Side-chain replacements in a minibinder against a DUF4426 domain

The starting binder covered a largely hydrophobic surface of a DUF4426 domain-containing protein from Cellvibrionaceae, where helical segments lay beside β-strands and charged residues lined the edges. The binder had 80 residues, and its second and third helices made most of the contacts. All structures and binding outcomes below were computed, and none was measured.

Target sequence: MNLRHFPRLACVILLLSSSLAWAQKEIPSARELDESERSKTFGSYTVHFSVFNSAFVPPAVAEIYQINRARNQVLVNISVTQSKDGKTSLGLPAKVSGTAKNLIQQMQTLDFQTISEGEATYYIAPLKHTNEEVYNFAIQVIPEQSGTPLEVRFSRKLYVQEAE

Starting binder sequence: MTVEELLEKLEEAFEELKEKGPEAFDELMRKAMDIVGKSKYKRSYSLAILVRDIFEEIVEDRGTFDVEEAIKTIKKFLEQ

Backbone model:
Amino acid sequence: MNLRHFPRLACVILLLSSSLAWAQKEIPSARELDESERSKTFGSYTVHFSVFNSAFVPPAVAEIYQINRARNQVLVNISVTQSKDGKTSLGLPAKVSGTAKNLIQQMQTLDFQTISEGEATYYIAPLKHTNEEVYNFAIQVIPEQSGTPLEVRFSRKLYVQEAE
Amino acid sequence: MTVEELLEKLEEAFEELKEKGPEAFDELMRKAMDIVGKSKYKRSYSLAILVRDIFEEIVEDRGTFDVEEAIKTIKKFLEQ
Repeated sequence: MNLRHFPRLACVILLLSSSLAWAQKEIPSARELDESERSKTFGSYTVHFSVFNSAFVPPAVAEIYQINRARNQVLVNISVTQSKDGKTSLGLPAKVSGTAKNLIQQMQTLDFQTISEGEATYYIAPLKHTNEEVYNFAIQVIPEQSGTPLEVRFSRKLYVQEAE
Repeated sequence: MTVEELLEKLEEAFEELKEKGPEAFDELMRKAMDIVGKSKYKRSYSLAILVRDIFEEIVEDRGTFDVEEAIKTIKKFLEQ
């Protein structure tokens, strides 16, 4: 099963082309479940979502895109691709919006900025948090080509990064 | 940094993650992102995201992950 003999390499280049969902080993762990949810497919469209600490962005890259790097801030990264006839697009232009809600129901609206590199488009939003805080995300993606809302919900436990 | 040097350094990071597993993820991700930053490649955010996605795939399926194929994918990406 595992990933996953699929073209894992296709998943590896999802930012350039296709990605595939991976089946899970059944070990009950919130961290493992959260990490396995990195995309959702809607017909020919796939929404890719990841959350990672902003401090992992290389400083030179962060300067280019005006990304604030902080140990207690993550980036929510969203892209949408389309697969037709065995070919998968790079990230497409879309309207992206969303919220993040912690377990005590404090909600933040995600402020997405666009990153365009060649033909690829990404949408990133910062989110400040405390260590080990759990957030529930609700994201809406409307590809410009279709106008059809694609909605994903996922949860992540967030960690403050060590200074380095 | 040459393309060959970039690919060699990334391959080393991927193989080390495959060997050490999830506990080394943050340390090795930091090393890999430093490599990406020093490469000064023009589509650097896309490269960073690609490398991060590879890291996640490695920890999900260490026994079957093909590092050599991941490097070929990055090489093709850099040629675009």

Each mutant was built on the best design so far, called the baseline, and ranked against it for predicted binding. The modelled pose shifted in most mutants, so contacts sometimes changed far from a replacement.

(1) Replacing binder aspartate 26 with asparagine left the ranking essentially unchanged. Both side chains rested against target Phe56 from the second helix, suggesting that this contact did not need a negative charge. The starting design remained the baseline.

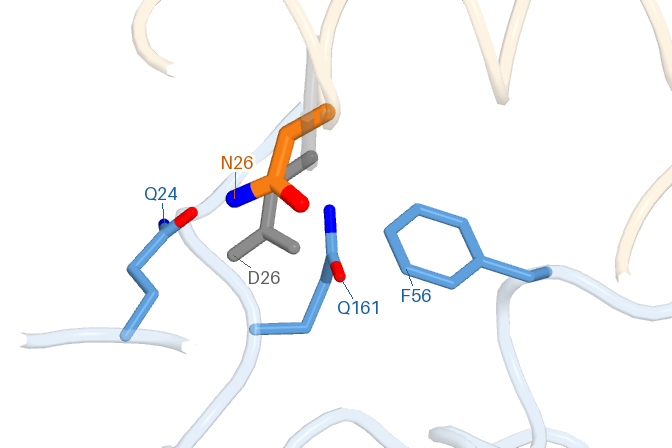
Aspartate 26 to asparagine near target Gln24, Phe56 and Gln161, with the old side chain gray, the new one orange and target residues blue, as in all close-ups. Throughout, dashed lines are the polar contacts of just the one model drawn; some don't hold up in repeat predictions, and the text doesn't count them.

(2) The mutant combining serine 44 to glutamate and alanine 48 to serine ranked level with the baseline. Glu44 kept the backbone hydrogen bond to target Glu117 and reached target Pro58 and Val61, while Ser48 sat more firmly against Pro58. These gains may have been offset elsewhere, as binder Tyr45 lost target Tyr65 and Ile124, and binder Ile49 lost target Phe52. Neither replacement was kept.

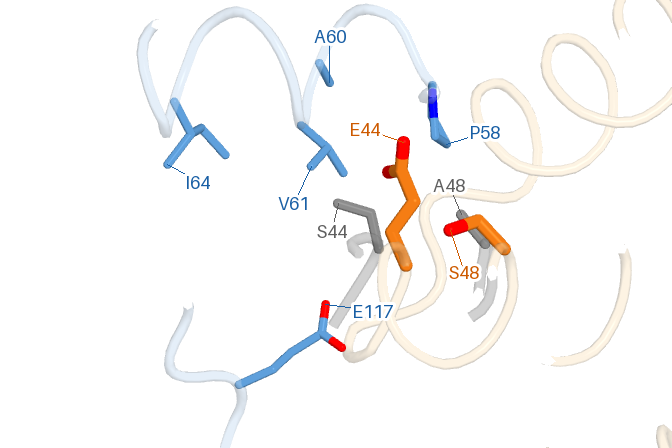
Serine 44 to glutamate and alanine 48 to serine, with target Pro58, Val61 and Glu117.

(3) Glutamate 60 to aspartate made no appreciable difference and was dropped. The shorter acid, on the binder's third helix, still formed a salt bridge with target Arg38.

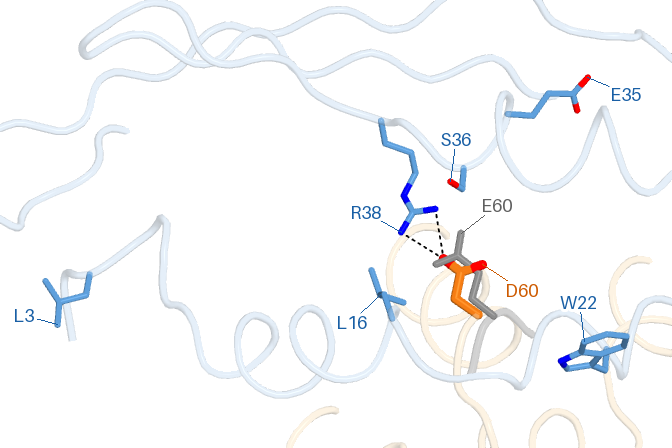
Glutamate 60 to aspartate, with target Glu35, Ser36 and Arg38.

(4) With leucine 6 to isoleucine and arginine 43 to tyrosine, the design ranked higher and became the baseline. Position 6, in the first helix, made no lasting target contact in either form. In the loop before the third helix, Arg43 had lain against target Glu117, whereas Tyr43 covered both Glu117 and Gly118. A flat ring may suit the exposed backbone around a glycine, but the two replacements were not separated, so neither could be credited alone.

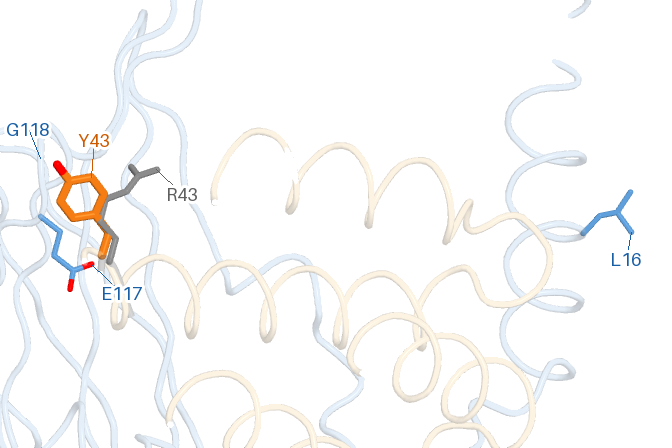
Arginine 43 to tyrosine, beside target Glu117 and Gly118.

(5) Phenylalanine 25 to aspartate, together with valine 36 to phenylalanine, ranked far lower and was discarded. The complex could not be modelled reliably, leaving no new contacts to interpret. Phe25 had not consistently touched the target and may have supported the binder's core, where a charge would be costly. Val36 had rested on target Pro58, where a bulky ring may not have fitted.

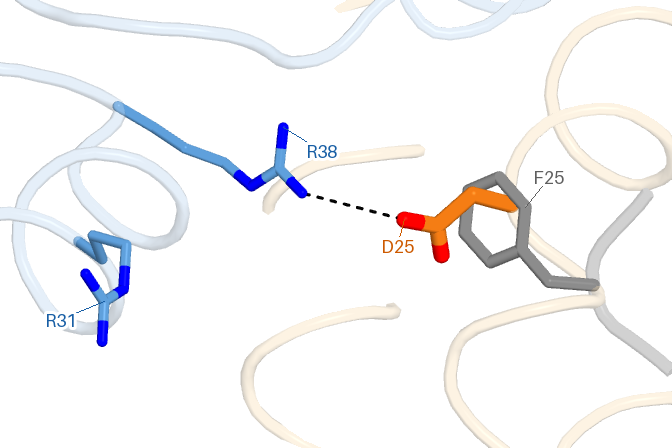
Phenylalanine 25 to aspartate, with target Arg31 and Arg38.

(6) Changing alanine 48 to methionine gave a higher-ranking mutant, which was carried forward. Alanine had made no persistent contact from this third-helix position, but methionine reached target Phe52, Val57 and Pro58. Its long, flexible, nonpolar side chain probably filled hydrophobic space that neither alanine nor the serine of mutant 2 could span. Binder Arg30 also regained a contact with target Phe56 that had been lost in mutant 4.

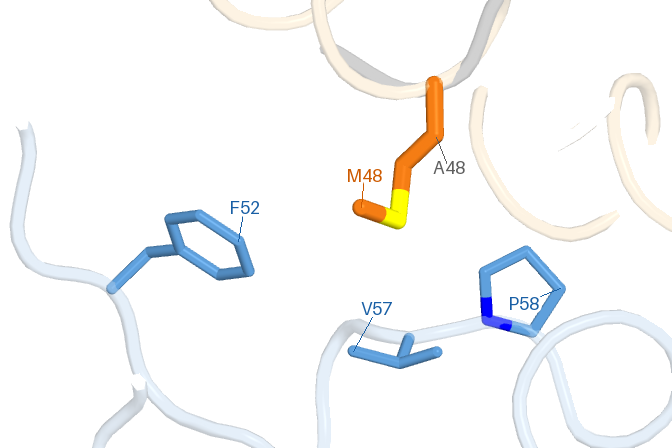
Alanine 48 to methionine among target Phe52, Val57 and Pro58, with the old binder superimposed on the new pose.

(7) Arginine 52 to isoleucine, aspartate 53 to asparagine and glutamate 56 to phenylalanine together ranked higher, setting a new baseline. Ile52 lay against target Phe52 as arginine had, offering a wholly nonpolar partner to the ring. Asn53 made a hydrogen bond to target Ser50, where aspartate had had no regular partner. Binder Phe56 gave up the glutamate's salt bridge with target Arg38 but stayed against that residue, a pairing that can allow a cation–π interaction. Elsewhere, binder Asp26 and Arg30 gained hydrogen bonds to target Gln161. The share owed to each replacement was unresolved.

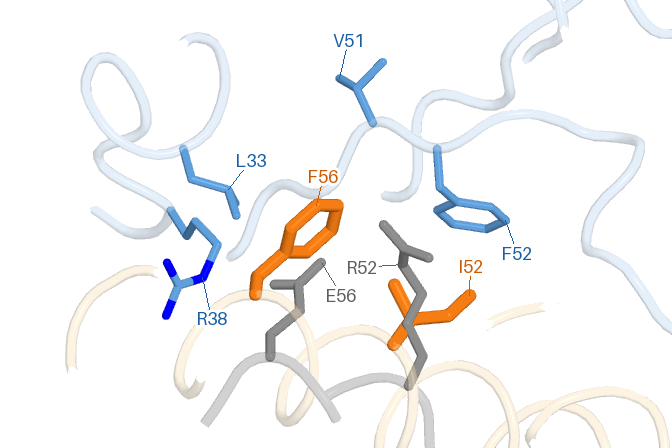
Glutamate 56 to phenylalanine and arginine 52 to isoleucine, with target Arg38, Val51 and Phe52.

(8) The combination of phenylalanine 25 to arginine, tyrosine 43 to asparagine and tyrosine 45 to histidine ranked lower and was not kept. Tyr45 had occupied a broad hydrophobic site on the target. The smaller, more polar histidine retained Ile115, Tyr122 and the hydrogen bonds to Asn77 and Glu117, but lost Val61, Tyr65, Ile67 and Ile124. Asn43 left target Glu117 and Gly118 for Ile64, and Arg25 lost a marginal contact with target Phe56. Poorer filling at position 45 was a plausible cause, although a charge at position 25 could also have disturbed the fold.

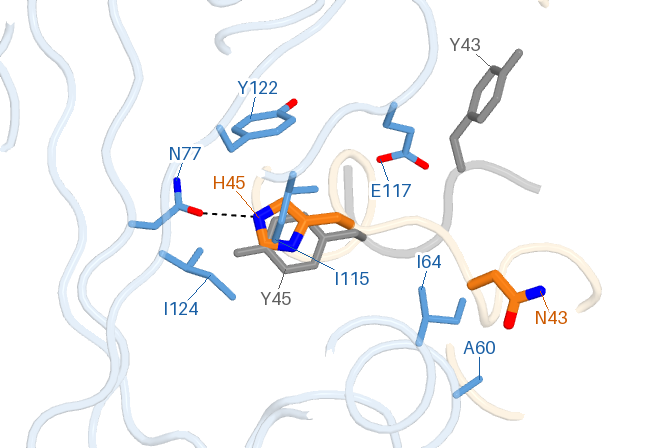
Tyrosine 45 to histidine and tyrosine 43 to asparagine, with target Ile64, Asn77, Ile115, Glu117 and Tyr122, and the old binder superimposed on the new pose.

(9) Serine 44 to leucine neither raised nor lowered the ranking and was set aside. Leucine added contact with target Val61 and preserved the bond to target Glu117. That bond ran through the backbone, which probably explained the tolerance for different side chains.

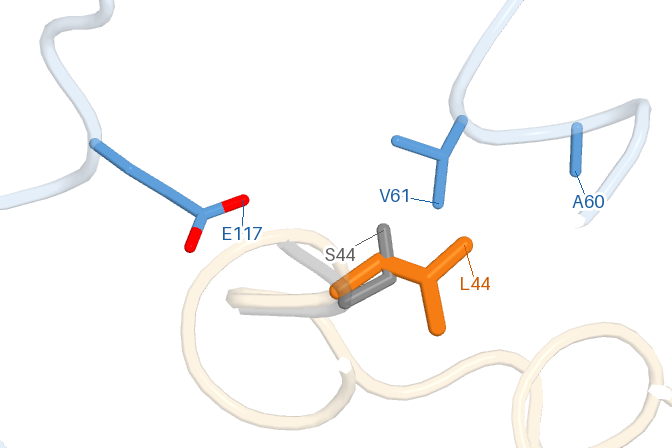
Serine 44 to leucine near target Ala60, Val61 and Glu117, with the old binder overlaid on the new pose.

(10) A mutant carrying aspartate 26 to asparagine, asparagine 53 to aspartate and glutamate 57 to lysine ranked about the same, so the baseline stood. Asn26 stayed on target Phe56, but the hydrogen bonds from position 26 to target Gln161 and from position 53 to target Ser50 disappeared. Lys57 only grazed target Arg38, with which glutamate had formed a salt bridge. These polar links appeared to contribute little, perhaps because water competed for them.

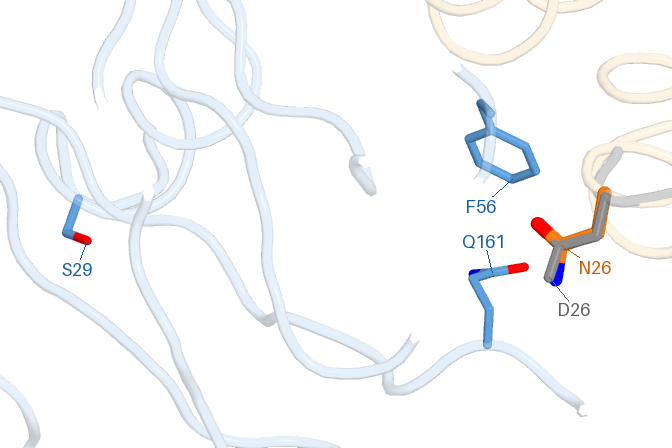
Aspartate 26 to asparagine, with target Ser29, Phe56 and Gln161.

(11) The ranking held steady with serine 44 to alanine and glutamate 60 to lysine, and neither was adopted. Ala44 kept the backbone bond to target Glu117. Lys60 lost the salt bridge to target Arg38 and merely brushed target Ser36, so this ion pair also seemed dispensable.

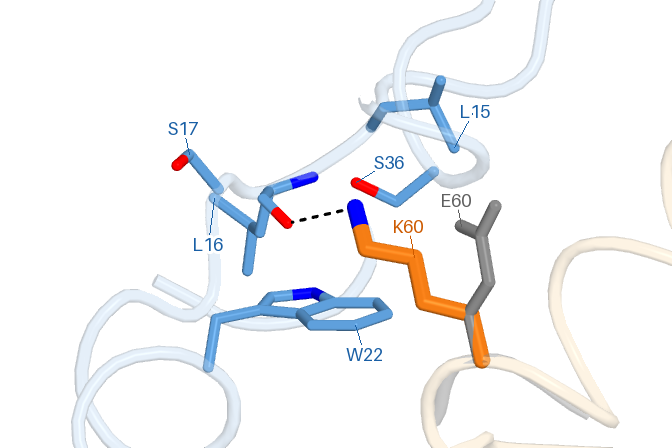
Glutamate 60 to lysine near target Trp22 and Ser36, with the old binder overlaid on the new pose.

(12) Tyrosine 43 to lysine, tyrosine 45 to phenylalanine and threonine 73 to isoleucine produced a tie with the baseline, which was retained. Lys43 touched target Glu117 but not Gly118, and position 73, in the fourth helix, stayed clear of the interface. Phe45 lost contact with target Asn77, including the hydrogen bond, yet kept all of tyrosine's hydrophobic neighbors. Set beside mutant 8, this suggested that a large nonpolar ring mattered more than the hydroxyl.

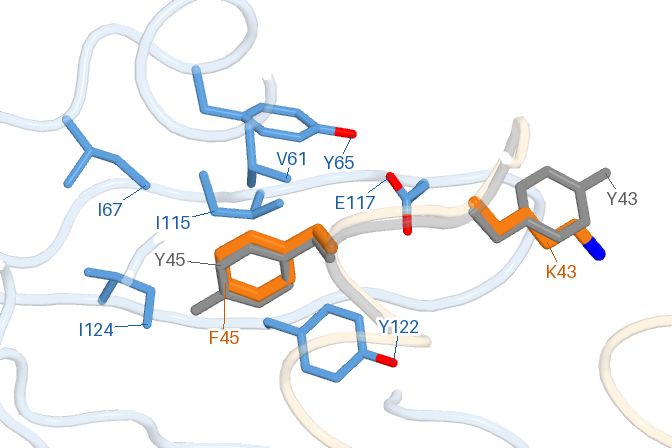
Tyrosine 45 to phenylalanine and tyrosine 43 to lysine, with target Val61, Tyr65, Ile67, Ile115, Glu117, Tyr122 and Ile124.

(13) Valine 59 to glutamine had no evident effect on the ranking and was not retained. Neither side chain engaged the target consistently from this third-helix position.

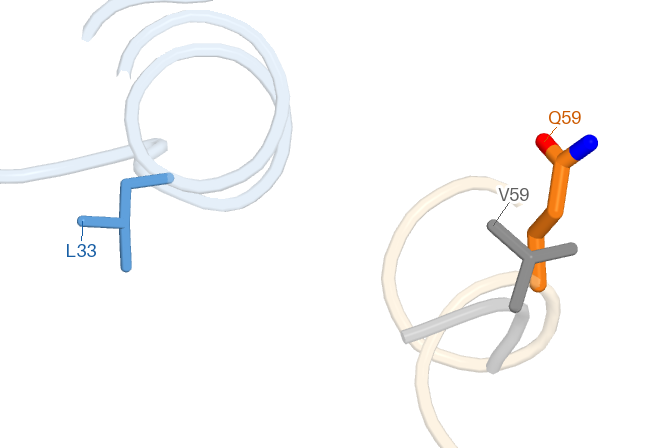
Valine 59 to glutamine, with target Leu33.

(14) Pairing isoleucine 49 to glutamine with glutamate 57 to isoleucine gave a comparable rank, leaving the baseline in place. Gln49 remained against target Phe52 and Asn77 but lost Tyr122, so the site apparently accepted a polar residue of similar size. Ile57 could not form the salt bridge to target Arg38, and as in mutant 10, no cost was evident.

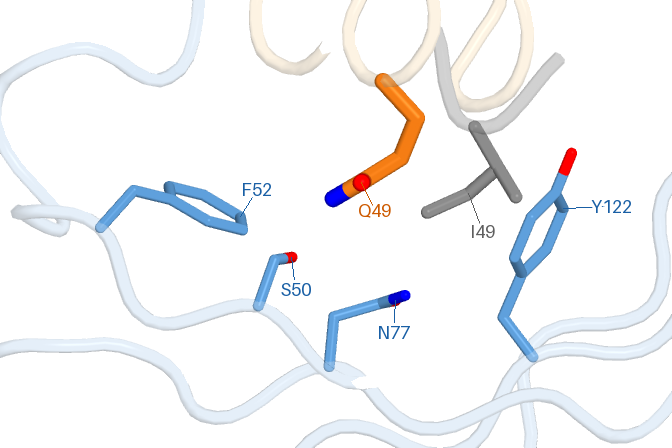
Isoleucine 49 to glutamine, with target Ser50, Phe52, Asn77 and Tyr122.

(15) Glutamate 60 to aspartate, now on the later baseline, again ranked about equal and was dropped. Either acid paired with target Arg38.

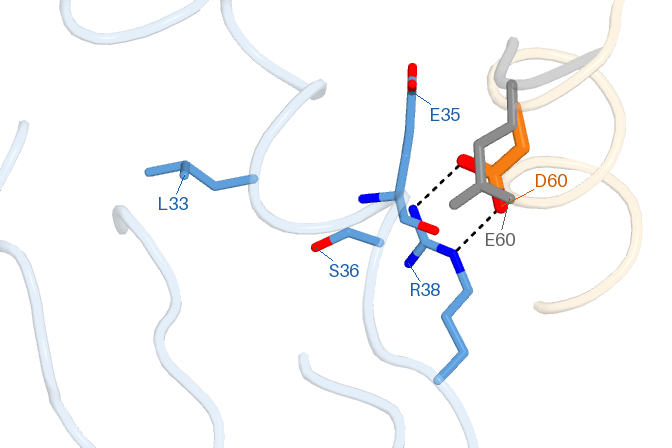
Glutamate 60 to aspartate, with target Leu33, Ser36 and Arg38.

(16) Tyrosine 43 to lysine alone left the ranking much as it was and was not adopted. Lysine kept contact with target Glu117 and lost Gly118, while binder Arg30 lost its salt bridge to target Glu164. The ring was therefore not required on this baseline, and contacts did not clearly explain the gain in mutant 4.

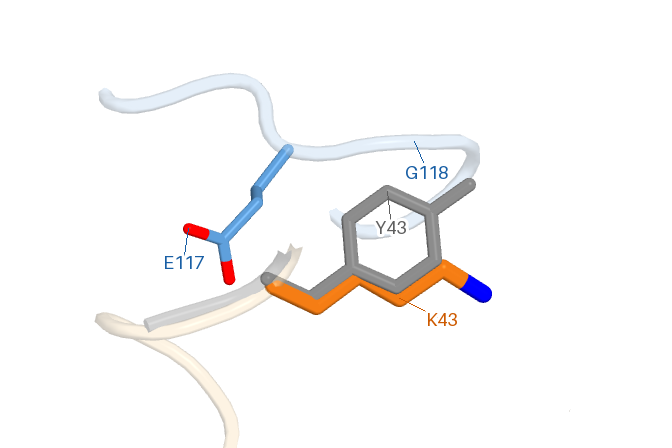
Tyrosine 43 to lysine, beside target Glu117 and Gly118.

Mutant 7 was the best design overall and ranked far higher than the start, with a confidently predicted interface. It carried Ile6, Tyr43, Met48, Ile52, Asn53 and Phe56 in place of the original residues.

Final binder sequence: MTVEEILEKLEEAFEELKEKGPEAFDELMRKAMDIVGKSKYKYSYSLMILVINIFFEIVEDRGTFDVEEAIKTIKKFLEQ

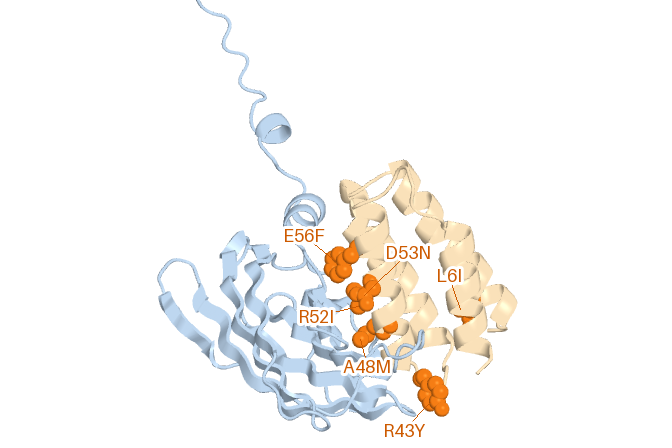
The final complex, with the target pale blue, the binder pale orange and side chains that differ from the start as orange spheres.

The predictions favored a well-filled hydrophobic center: tyrosine or phenylalanine at binder position 45, among target Val61, Tyr65, Ile67, Ile115, Tyr122 and Ile124, and a long nonpolar side chain at 48, against target Phe52, Val57 and Pro58. Methionine there was the only replacement to raise the ranking by itself. Binder Ile52, Asn53 and Phe56 were favored as a group, facing target Phe52, Ser50 and Arg38, respectively. Binder Met29, Met33 and Val36 covered target Phe56 and Pro58, and binder residues 44 to 46 held target Glu117 through backbone hydrogen bonds.

Binder positions 26, 43, 44, 49, 57, 59 and 60 tolerated substitution, and individual salt bridges to target Arg38 appeared optional. The predictions argued against a charge at position 25, a bulky ring at 36 and a smaller polar ring at 45, although each was tested only alongside other replacements.